Sequence changes in a minibinder against a Rhodobacterales periplasmic transport protein

The target was the periplasmic component of an ABC-type phosphate/phosphonate transport system from Rhodobacterales.

Target sequence: MIAGLPMYDRPETAAANDRLWDLARSALQDCGIAAPDALARDIALWDLWLRDDLVLAQTCGLPYRWKLHDQVNLVGTPMHALDCPAGHYYSTIVAREDDPRADFSGATPAVNEARSQSGWSALLDWAEATGTTLAAPTLTGAHVYSAKAVAEARADLAAIDAVTWRMIRRWEPWARTLREVTHTSPTPALPYICARGVDAEVVYGAIEQAIIAMAEDDRALLGLTGITRLARSAYLDMPVPDPPNE

Starting 72-residue minibinder: NKLTEEEKKELMKEFSKKLDELKKKYPDDDLQMSKEVYDYLDEVSSKVNEVYIKELQKYALENKVKLYMQQF

A model of the two together, with the target as the first chain:
């Protein structure tokens, strides 16, 4: 059995994620589900998500609606300490503090990866809704690299997962040079998944119990307030945009 | 992409050497090892696109390096 929580994992949050997993593992074992002793950090994300023995992972809404929906079970959706509906999140669009633009037409975005809801799909939706015509994006490989590209003037703006943006503001000193332009429209948050042979209802209950049992400081550090059920259609009815630079 | 295929190949060789150095420096500290790998990839991110950053991450994983900031 394998498990991983890579989406908000960094050296500063790793111990809180490990404690969350210890609580969930205990609840799973009480229900007769074999669970790994530790979260995996030695496997690439797509290899983790597609494991036949996956008891728990977290993925992005775009990979889920694009490819994973037929390969995995939807367990549930985290609730975050954000001003949006339960089980939803948004991106914070950031620019340099010294860039006073209100209209970003002609601006170069930094995008973490081609199949990102928060970094690409949300950016496109915002640009369309505001009539903003963006230049060709720079693909960076991570939200933190996108934010740093903006800070260093290698790009002009980036859409950053709001939970990740909170952590960047907290632990990256250069983030002081960035300002929040706006928030994108709320969409379903990064879903929890398991392998098709694993009982998603039991996994949901174990994670729910684990979140309730977490120390308050760990919940606050992760920005995690609970878990909820969104319909599978809440993810699948969202568009799958073309990747950048097509 | 800002680099040619030959420059990417040389970058992979340099990364492999860096990983070997970091393994010697932090043989029992996975968190610090991961942080140093992150700092190296952050520097490289100005030179290559997302696809190649993911290739470097995959190379690190294949060489038994744990990554704490893989999707951050």
């Amino acid at each position: 059995m394998i498990a991983g929580l890579p989406m908000y994992d960094r050296p500063e949050t790793a111990a809180a994620n490990d404690r969350l997993w210890d609580l969930a593992r205990s609840a799973l074992q009480d229900c007769g589900i074999a669970a790994p002793d530790a979260l995996a950090r030695d496997i690439a994300l797509w290899d983790l998500w597609l494991r036949d023995d996956l008891v728990l992972a977290q993925t992005c809404g775009l990979p889920y609606r694009w490819k994973l929906h037929d390969q995995v079970n939807l367990v549930g959706t985290p609730m975050h300490a954000l001003d949006c509906p339960a089980g939803h999140y948004y991106s914070t669009i950031v620019a340099r503090e010294d860039d006073p633009r209100a209209d970003f037409s002609g601006a170069t975005p930094a995008v973490n990866e081609a199949r990102s809801q928060s970094g690409w799909s949300a950016l496109l939706d915002w640009a369309e809704a505001t009539g903003t015509t963006l230049a060709a994006p720079t693909l960076t490989g991570a939200h933190v690299y996108s934010a740093k590209a903006v800070a260093e003037a290698r790009a002009d703006l980036a859409a950053i997962d709001a939970v990740t943006w909170r952590m960047i503001r907290r632990w990256e000193p250069w983030a002081r040079t960035l300002r929040e332009v706006t928030h994108t429209s709320p969409t379903p948050a990064l879903p929890y998944i398991c392998a098709r042979g694993v009982d998603a209802e039991v996994v949901y209950g174990a994670i729910e119990q684990a979140i309730i049992a977490m120390a308050e400081d760990d919940r606050a550090l992760l920005g995690l307030t609970g878990i909820t059920r969104l319909a599978r259609s809440a993810y699948l009815d969202m568009p799958v945009p073309d990747p950048p630079n097509e | 992409n800002k680099l040619t295929e030959e420059e990417k190949k040389e970058l992979m060789k340099e990364f492999s050497k860096k990983l070997d150095e970091l393994k010697k420096k932090y043989p029992d500290d996975d968190l610090q090892m991961s942080k140093e790998v992150y700092d190296y990839l952050d520097e490289v991110s100005s030179k290559v696109n997302e696809v190649y950053i993911k290739e470097l991450q995959k190379y690190a994983l294949e060489n038994k390096v744990k990554l704490y900031m893989q999707q951050f």

All structures and effects on binding described here were computed predictions, and none was measured.

The first step was M69Q+F72Y, in the binder's C-terminal tail. M69 had rested on target R10 and P11, and F72 on target Y8, R10, T164, M167 and I168. When the pair was modeled, the complex was destabilized. Q69 made only glancing contact, while Y72 lay against a different patch that included target M7, L45 and W49. Losing methionine's nonpolar packing may have contributed, although the swaps were not separated.

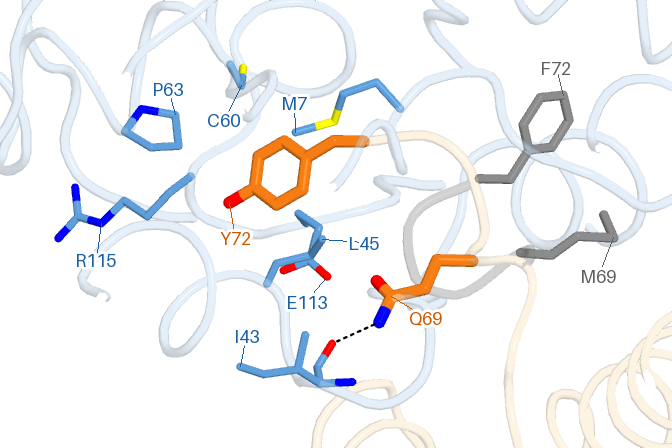
M69Q+F72Y near target M7, L45 and C60, with the old binder laid onto the new pose; old side chains are gray, new ones orange and target residues blue. The close-ups each come from a single predicted structure, whose polar contacts are dashed; some don't hold up in repeat predictions, and the text doesn't count them.

The second step applied K35Q+L41A to the starting design's second helix, where K35 grazed target P11 and L41 grazed target Y145. The result was a predicted regression. Q35 settled against target P11, but A41 had no steady contact, and binder E50 lost its backbone hydrogen bond to target L139. Shortening the leucine may have altered how the helices sat.

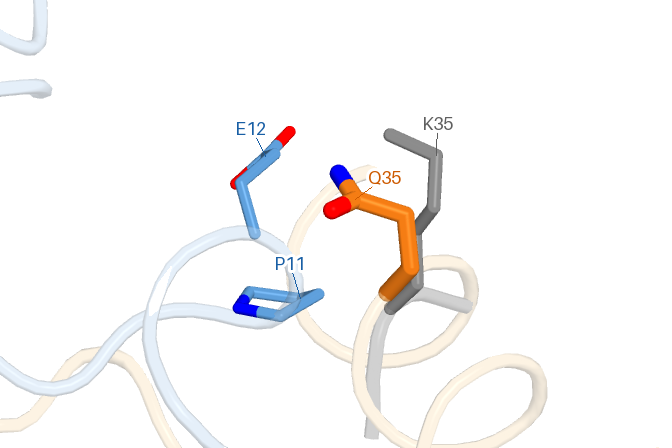
K35Q beside target P11 and E12.

Next came L61W+Q70R. L61, in the third helix, lay against target D42, I43 and A44, while tail residue Q70 touched target L45 and hydrogen-bonded to the target I43 backbone. The model indicated a weaker interface. W61 kept the same partners. R70 formed a salt bridge with target E172 but approached the positive target R10, with which binder Y68 lost its backbone hydrogen bond. Repulsion and tail rearrangement may have outweighed the new bridge.

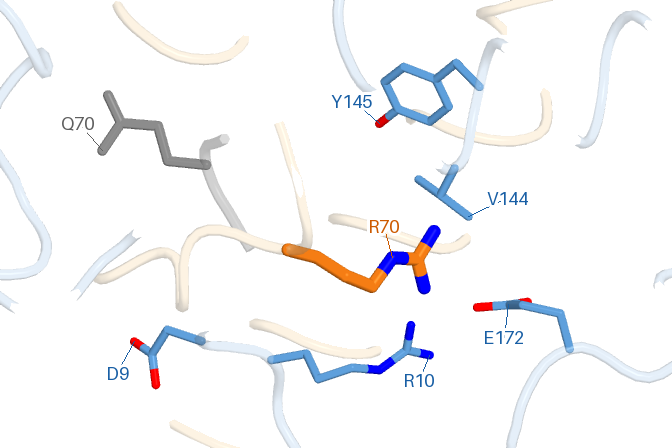
Q70R with target D9, R10 and E172, the old binder laid onto the new pose.

The fourth step combined K35Q+Y68K. K35 brushed target P11, while tail residue Y68 lay against target R10, A14 and R41. Predicted affinity was sharply reduced. The binder could not be placed reliably, so no new contacts could be read. Exchanging an aromatic ring for a positive charge beside two arginines was a plausible cause, though Y68K was not tested alone.

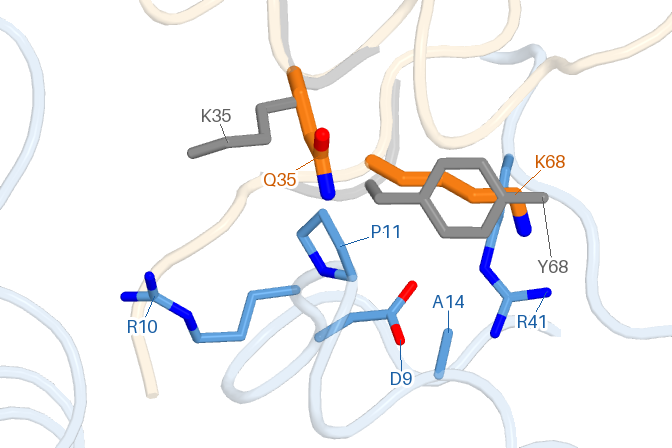
K35Q+Y68K laid onto the earlier design's pose, near target R10, P11, A14 and R41.

In L31Y+Q71M, the second-helix leucine had only skimmed target P11 and A14, and the tail glutamine had contacted target M7 and L45. On assessment, the variant was predicted to underperform the best design so far by a wide margin. Its position on the target was uncertain, leaving no contacts to explain the loss or assign it to either swap.

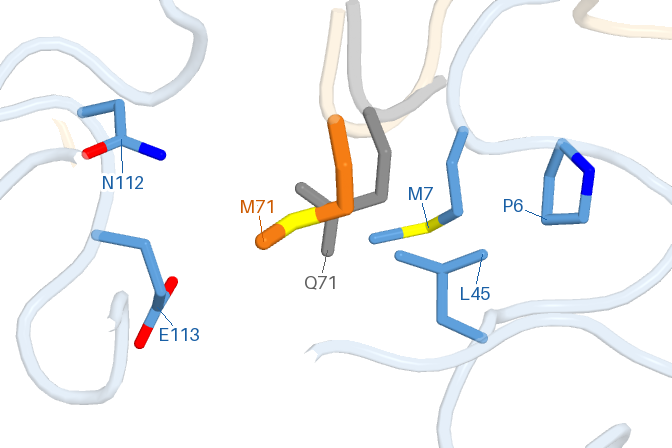
Q71M among target P6, M7 and L45.

The sixth step made the single swap E50R in the third helix. E50 sat near the like-charged target E113 and lay along target L139, T140 and G141. When E50R was modeled, the complex was destabilized. The pose shifted, R50 retained only target L139 as a partner, and binder Y68 and M69 lost interactions with target R10. In this background the arginine formed no salt bridge, which may have left those losses uncompensated.

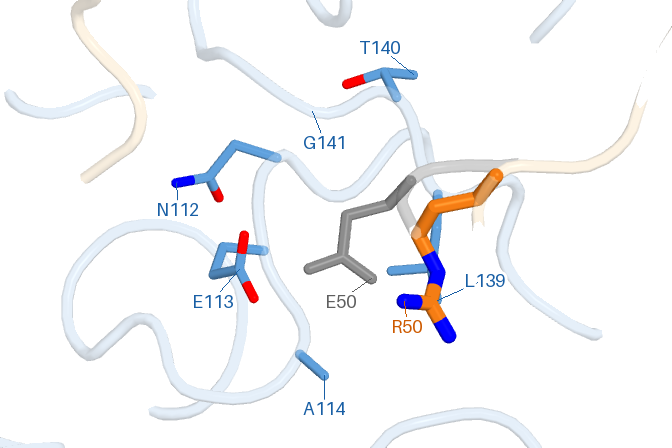
E50R with target E113, L139, T140 and G141.

S45Q changed a residue between the binder's second and third helices that leaned on target Y145. The prediction showed essentially no change from the best design so far, which remained the starting design. Q45 kept that contact and reached target R154 with a hydrogen bond. Such a bond may gain little when water can satisfy both partners equally well.

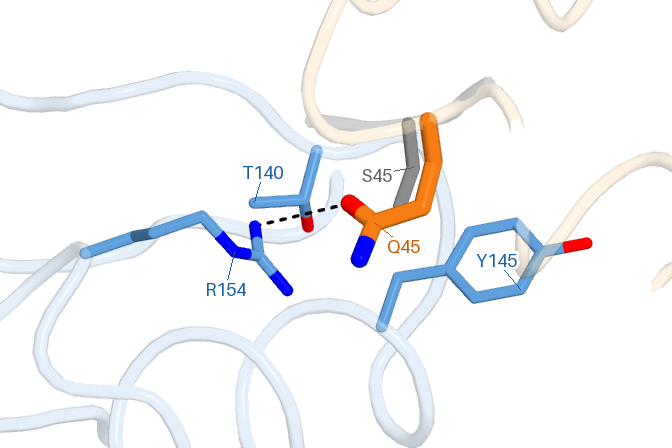
S45Q with target T140, Y145 and R154.

The eighth step was K35R+F72K. K35 had light contact with target P11, and F72 nestled among target residues including Y8, M167 and I168. According to the model, the interface weakened. R35 gained a salt bridge to target E12. K72 preserved the backbone hydrogen bonds to target H143 and V144 but none of the ring's packing, suggesting that a charged side chain suited this partly nonpolar site poorly, although K35R could have contributed.

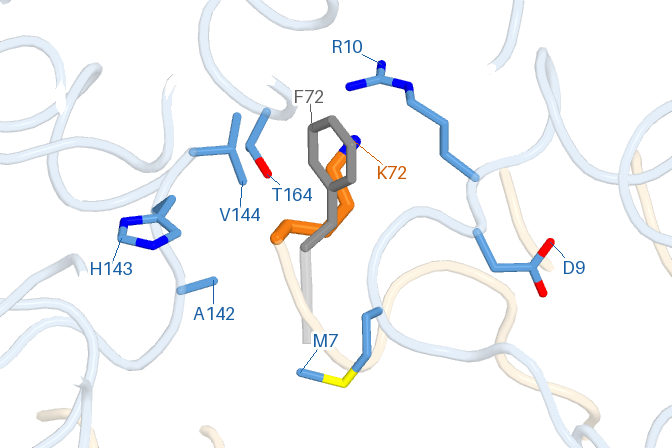
F72K near target M7, R10, H143 and V144.

D42G+Q71L followed. Binder D42, in the second helix, touched target Y145 and formed a salt bridge with target K148, while Q71 lay against target M7 and L45. Predicted affinity improved, and both swaps were carried forward. G42 made little contact, but binder L41 now rested on target Y145, and binder Y38 gained a hydrogen bond to it through the backbone. L71 contacted target L45, and binder F72 reached target C60. Glycine may have let the helix approach more closely, and leucine may have better matched its nonpolar neighbor; neither effect was isolated.

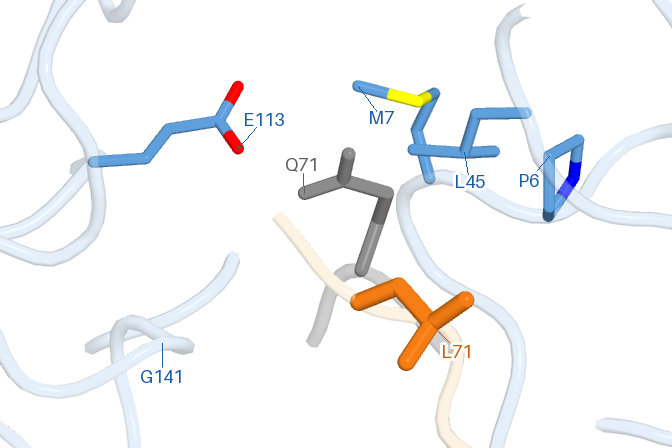
Q71L beside target P6, M7 and L45.

On this new background, the tenth step introduced L61V+F72Y. L61 touched target D42, I43 and A44, and F72 now lay among target M7, L45, W49, C60, E113 and S116. The variant was predicted to perform like the best design so far and was not kept. V61 lost target A44, while Y72 hydrogen-bonded to target S118 and D161. The changes may have offset each other, or each may have mattered little.

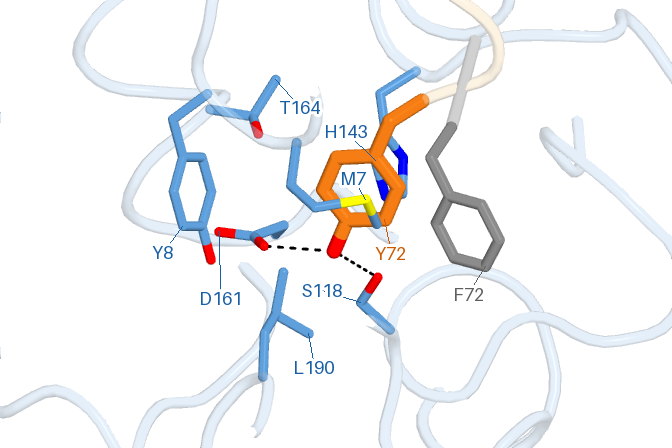
F72Y with target M7, S118, H143 and D161.

F72L alone then replaced the same terminal ring, which contacted the patch around target M7, L45 and W49. When it was modeled, the complex was essentially unaffected, and F72 was retained. L72 lost the side-chain packing but kept the backbone hydrogen bond to target H143. This suggested that the aromatic ring was dispensable in this background.

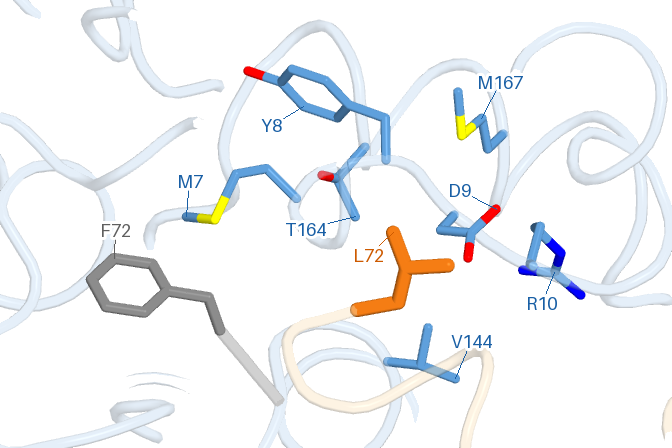
F72L near target M7, Y8, V144 and T164, the old binder laid onto the new pose.

The twelfth step, Y68H+F72M, changed both aromatic residues of the tail. Y68 touched target R10, A14 and R41 and shared a backbone hydrogen bond with that R10, while F72 occupied the patch around target M7. This was a large predicted regression. H68 contacted only target R41, and M72 touched target M7 and bonded to target N112 in place of H143. Since leucine had been tolerated at position 72, suspicion fell on the loss of Y68, though methionine could not be cleared.

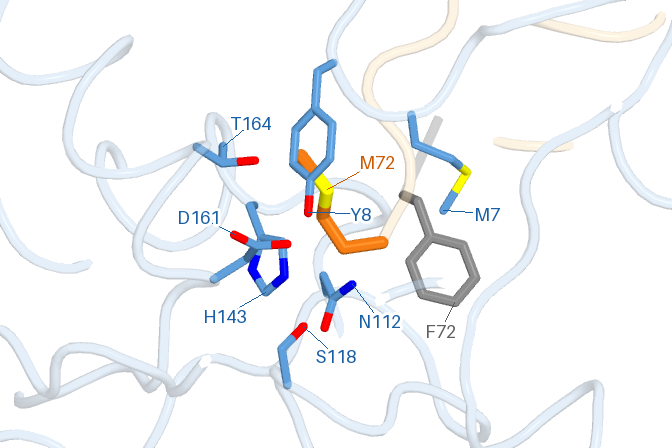
F72M with target M7, N112 and H143.

M33F+S46D altered the second and third helices. M33 had no steady target contact, and S46 rested against target R154. The model indicated a weakened interface. F33 likewise made no lasting contact, and D46 stayed on target R154 but came close to the negative target E152. That repulsion was a possible cause, as was an effect of the bulkier F33 within the binder.

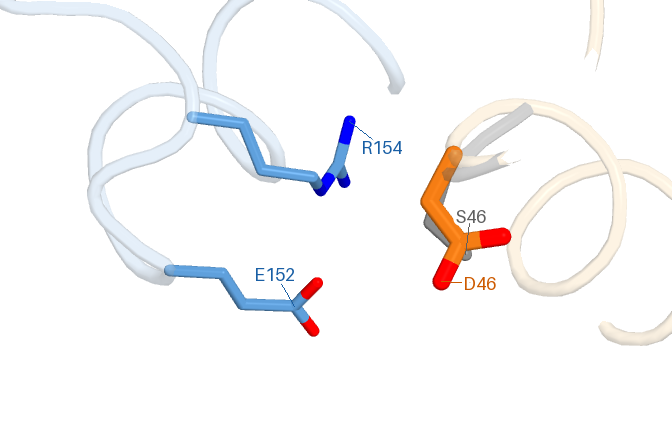
S46D with target E152 and R154.

The fourteenth step reversed two charges with E43R+E50R. E43, in the second helix, formed a salt bridge with target K148, and E50 lay on target L139 and G141, still near target E113. Predicted affinity improved greatly, and both swaps were kept. R43 scarcely contacted target K148, whereas R50 formed a salt bridge with target E113 and retained the backbone bond to target L139. Turning repulsion into attraction probably helped. However, E50R alone had been unfavorable in the starting design, so any benefit apparently depended on E43R, the earlier D42G+Q71L, or both.

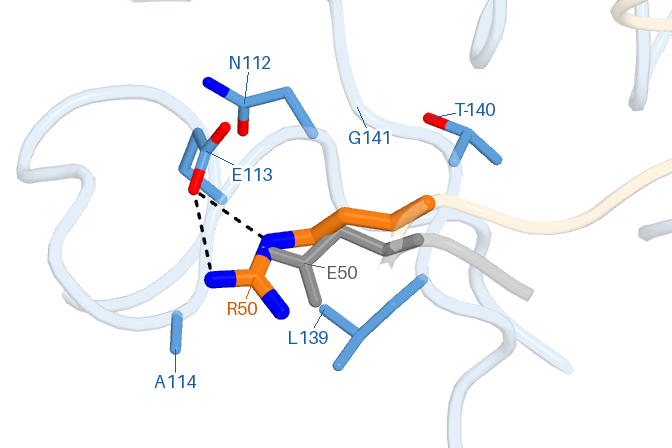
E50R beside target N112, E113, L139 and G141.

N49R changed the adjacent third-helix residue, which only brushed target L139 and T140. On assessment, the binder was predicted to outperform the best design so far, and the swap was carried forward. R49 hydrogen-bonded to the target T140 backbone and lay against target Y145. The pose shifted, bringing binder L31 onto target P11 and moving binder Y38 from target R10 and P11 to target V144 and Y145. Arginine's length probably let it reach both a backbone acceptor and an aromatic ring.

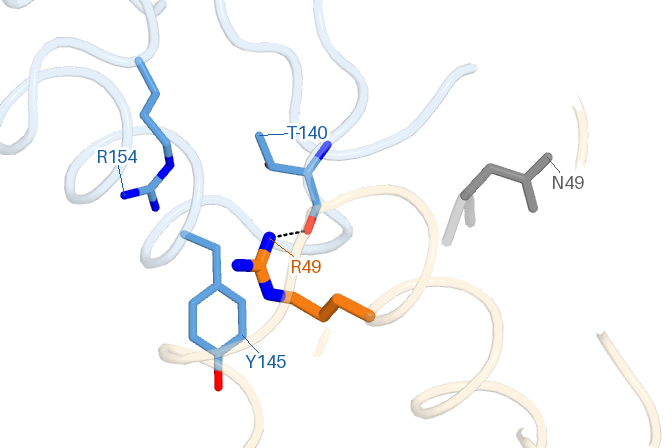
N49R with target T140, Y145 and R154, the old binder laid onto the new pose.

The sixteenth step was Y38K+Q57R. Y38, in the second helix, contacted target V144, Y145 and E172 and hydrogen-bonded with the latter two, while Q57, in the third, touched target A44. When the pair was modeled, the complex was strongly destabilized. The binder adopted a different pose, in which K38 had no steady contact and R57 formed a salt bridge with target D42. Loss of the well-connected tyrosine was the likelier cause, although R57 may also have drawn the binder out of place.

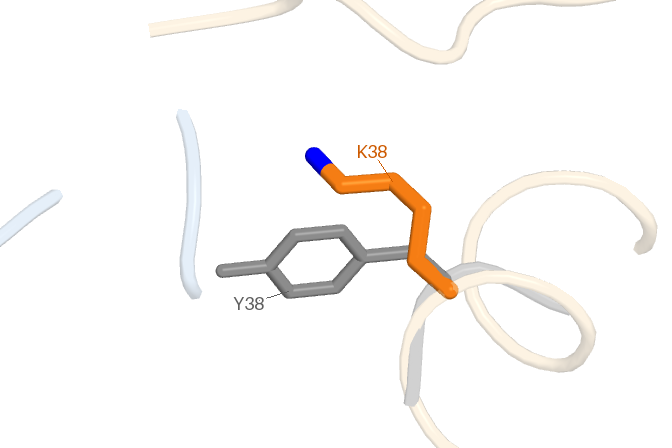
Y38K with the old binder laid onto the new pose and no target residue near enough to draw.

A60Y enlarged a third-helix residue that sat against target D42. The prediction was a large regression from the best design so far. No dependable binding arrangement emerged, so the explanation remained an inference: a space that accommodated a methyl group may have had no room for a tyrosine ring.

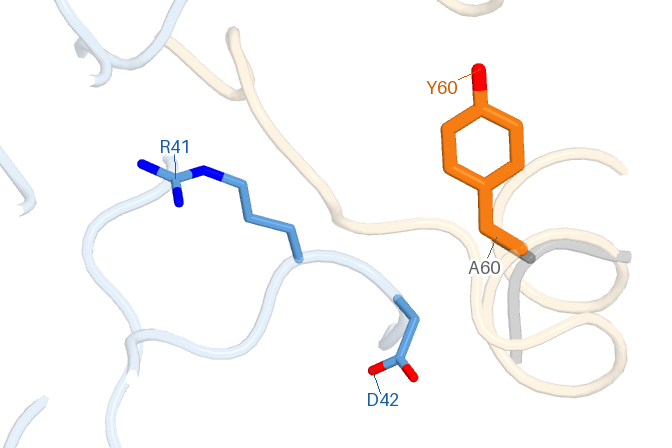
A60Y laid onto the earlier design's pose, beside target R41 and D42.

I53E replaced a third-helix isoleucine that rested on target G141. The model indicated a much weaker interface and again could not place the binder with confidence. A glycine offers close nonpolar contact but no countercharge, so glutamate would probably have paid a penalty for shedding water there.

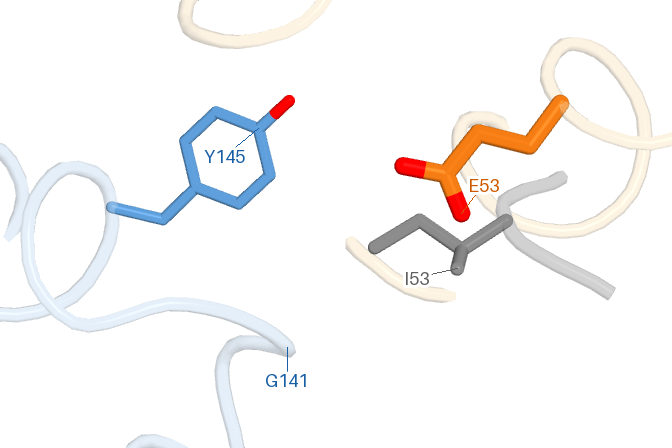
I53E with target G141 and Y145.

The best design overall came from the fifteenth step and carried D42G+E43R+N49R+E50R+Q71L. It was predicted to bind far better than the starting design, with a confidently modeled interface.

Final sequence: NKLTEEEKKELMKEFSKKLDELKKKYPDDDLQMSKEVYDYLGRVSSKVRRVYIKELQKYALENKVKLYMQLF

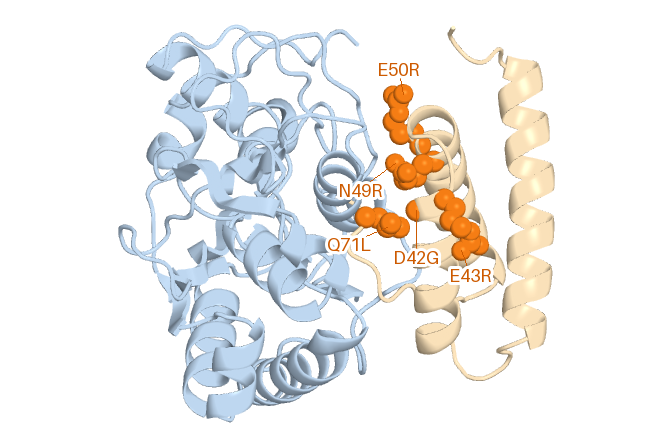
The whole final complex, with the target pale blue, the binder pale orange and side chains that differ from the start as orange spheres.

Taken together, the predictions favored long, positive side chains at binder positions 49 and 50, facing the target loop from L139 to G141. R49 was the only swap shown to help by itself. R50 appeared in an improved design only alongside G42, R43 and L71, and in the final pose its salt bridge was with target E246. Along the same helix, the predictions favored a nonpolar residue at 53 against target G141 and a small one at 60 against target D42.

They also favored keeping binder Y38 against target V144, Y145 and E172, and binder Y68 against target P11, A14 and R41, although both conclusions rested on paired swaps. The binder's tail was held by backbone hydrogen bonds from L67, Q70 and F72 to target R41, D9 and H143, respectively, and position 72 accepted leucine as well as phenylalanine. The clearest changes to avoid were a negative charge at 53 and bulk at 60. Less certainly, the predictions disfavored lysine at 38, 68 or 72, arginine at 70 near target R10, and aspartate at 46 near target E152.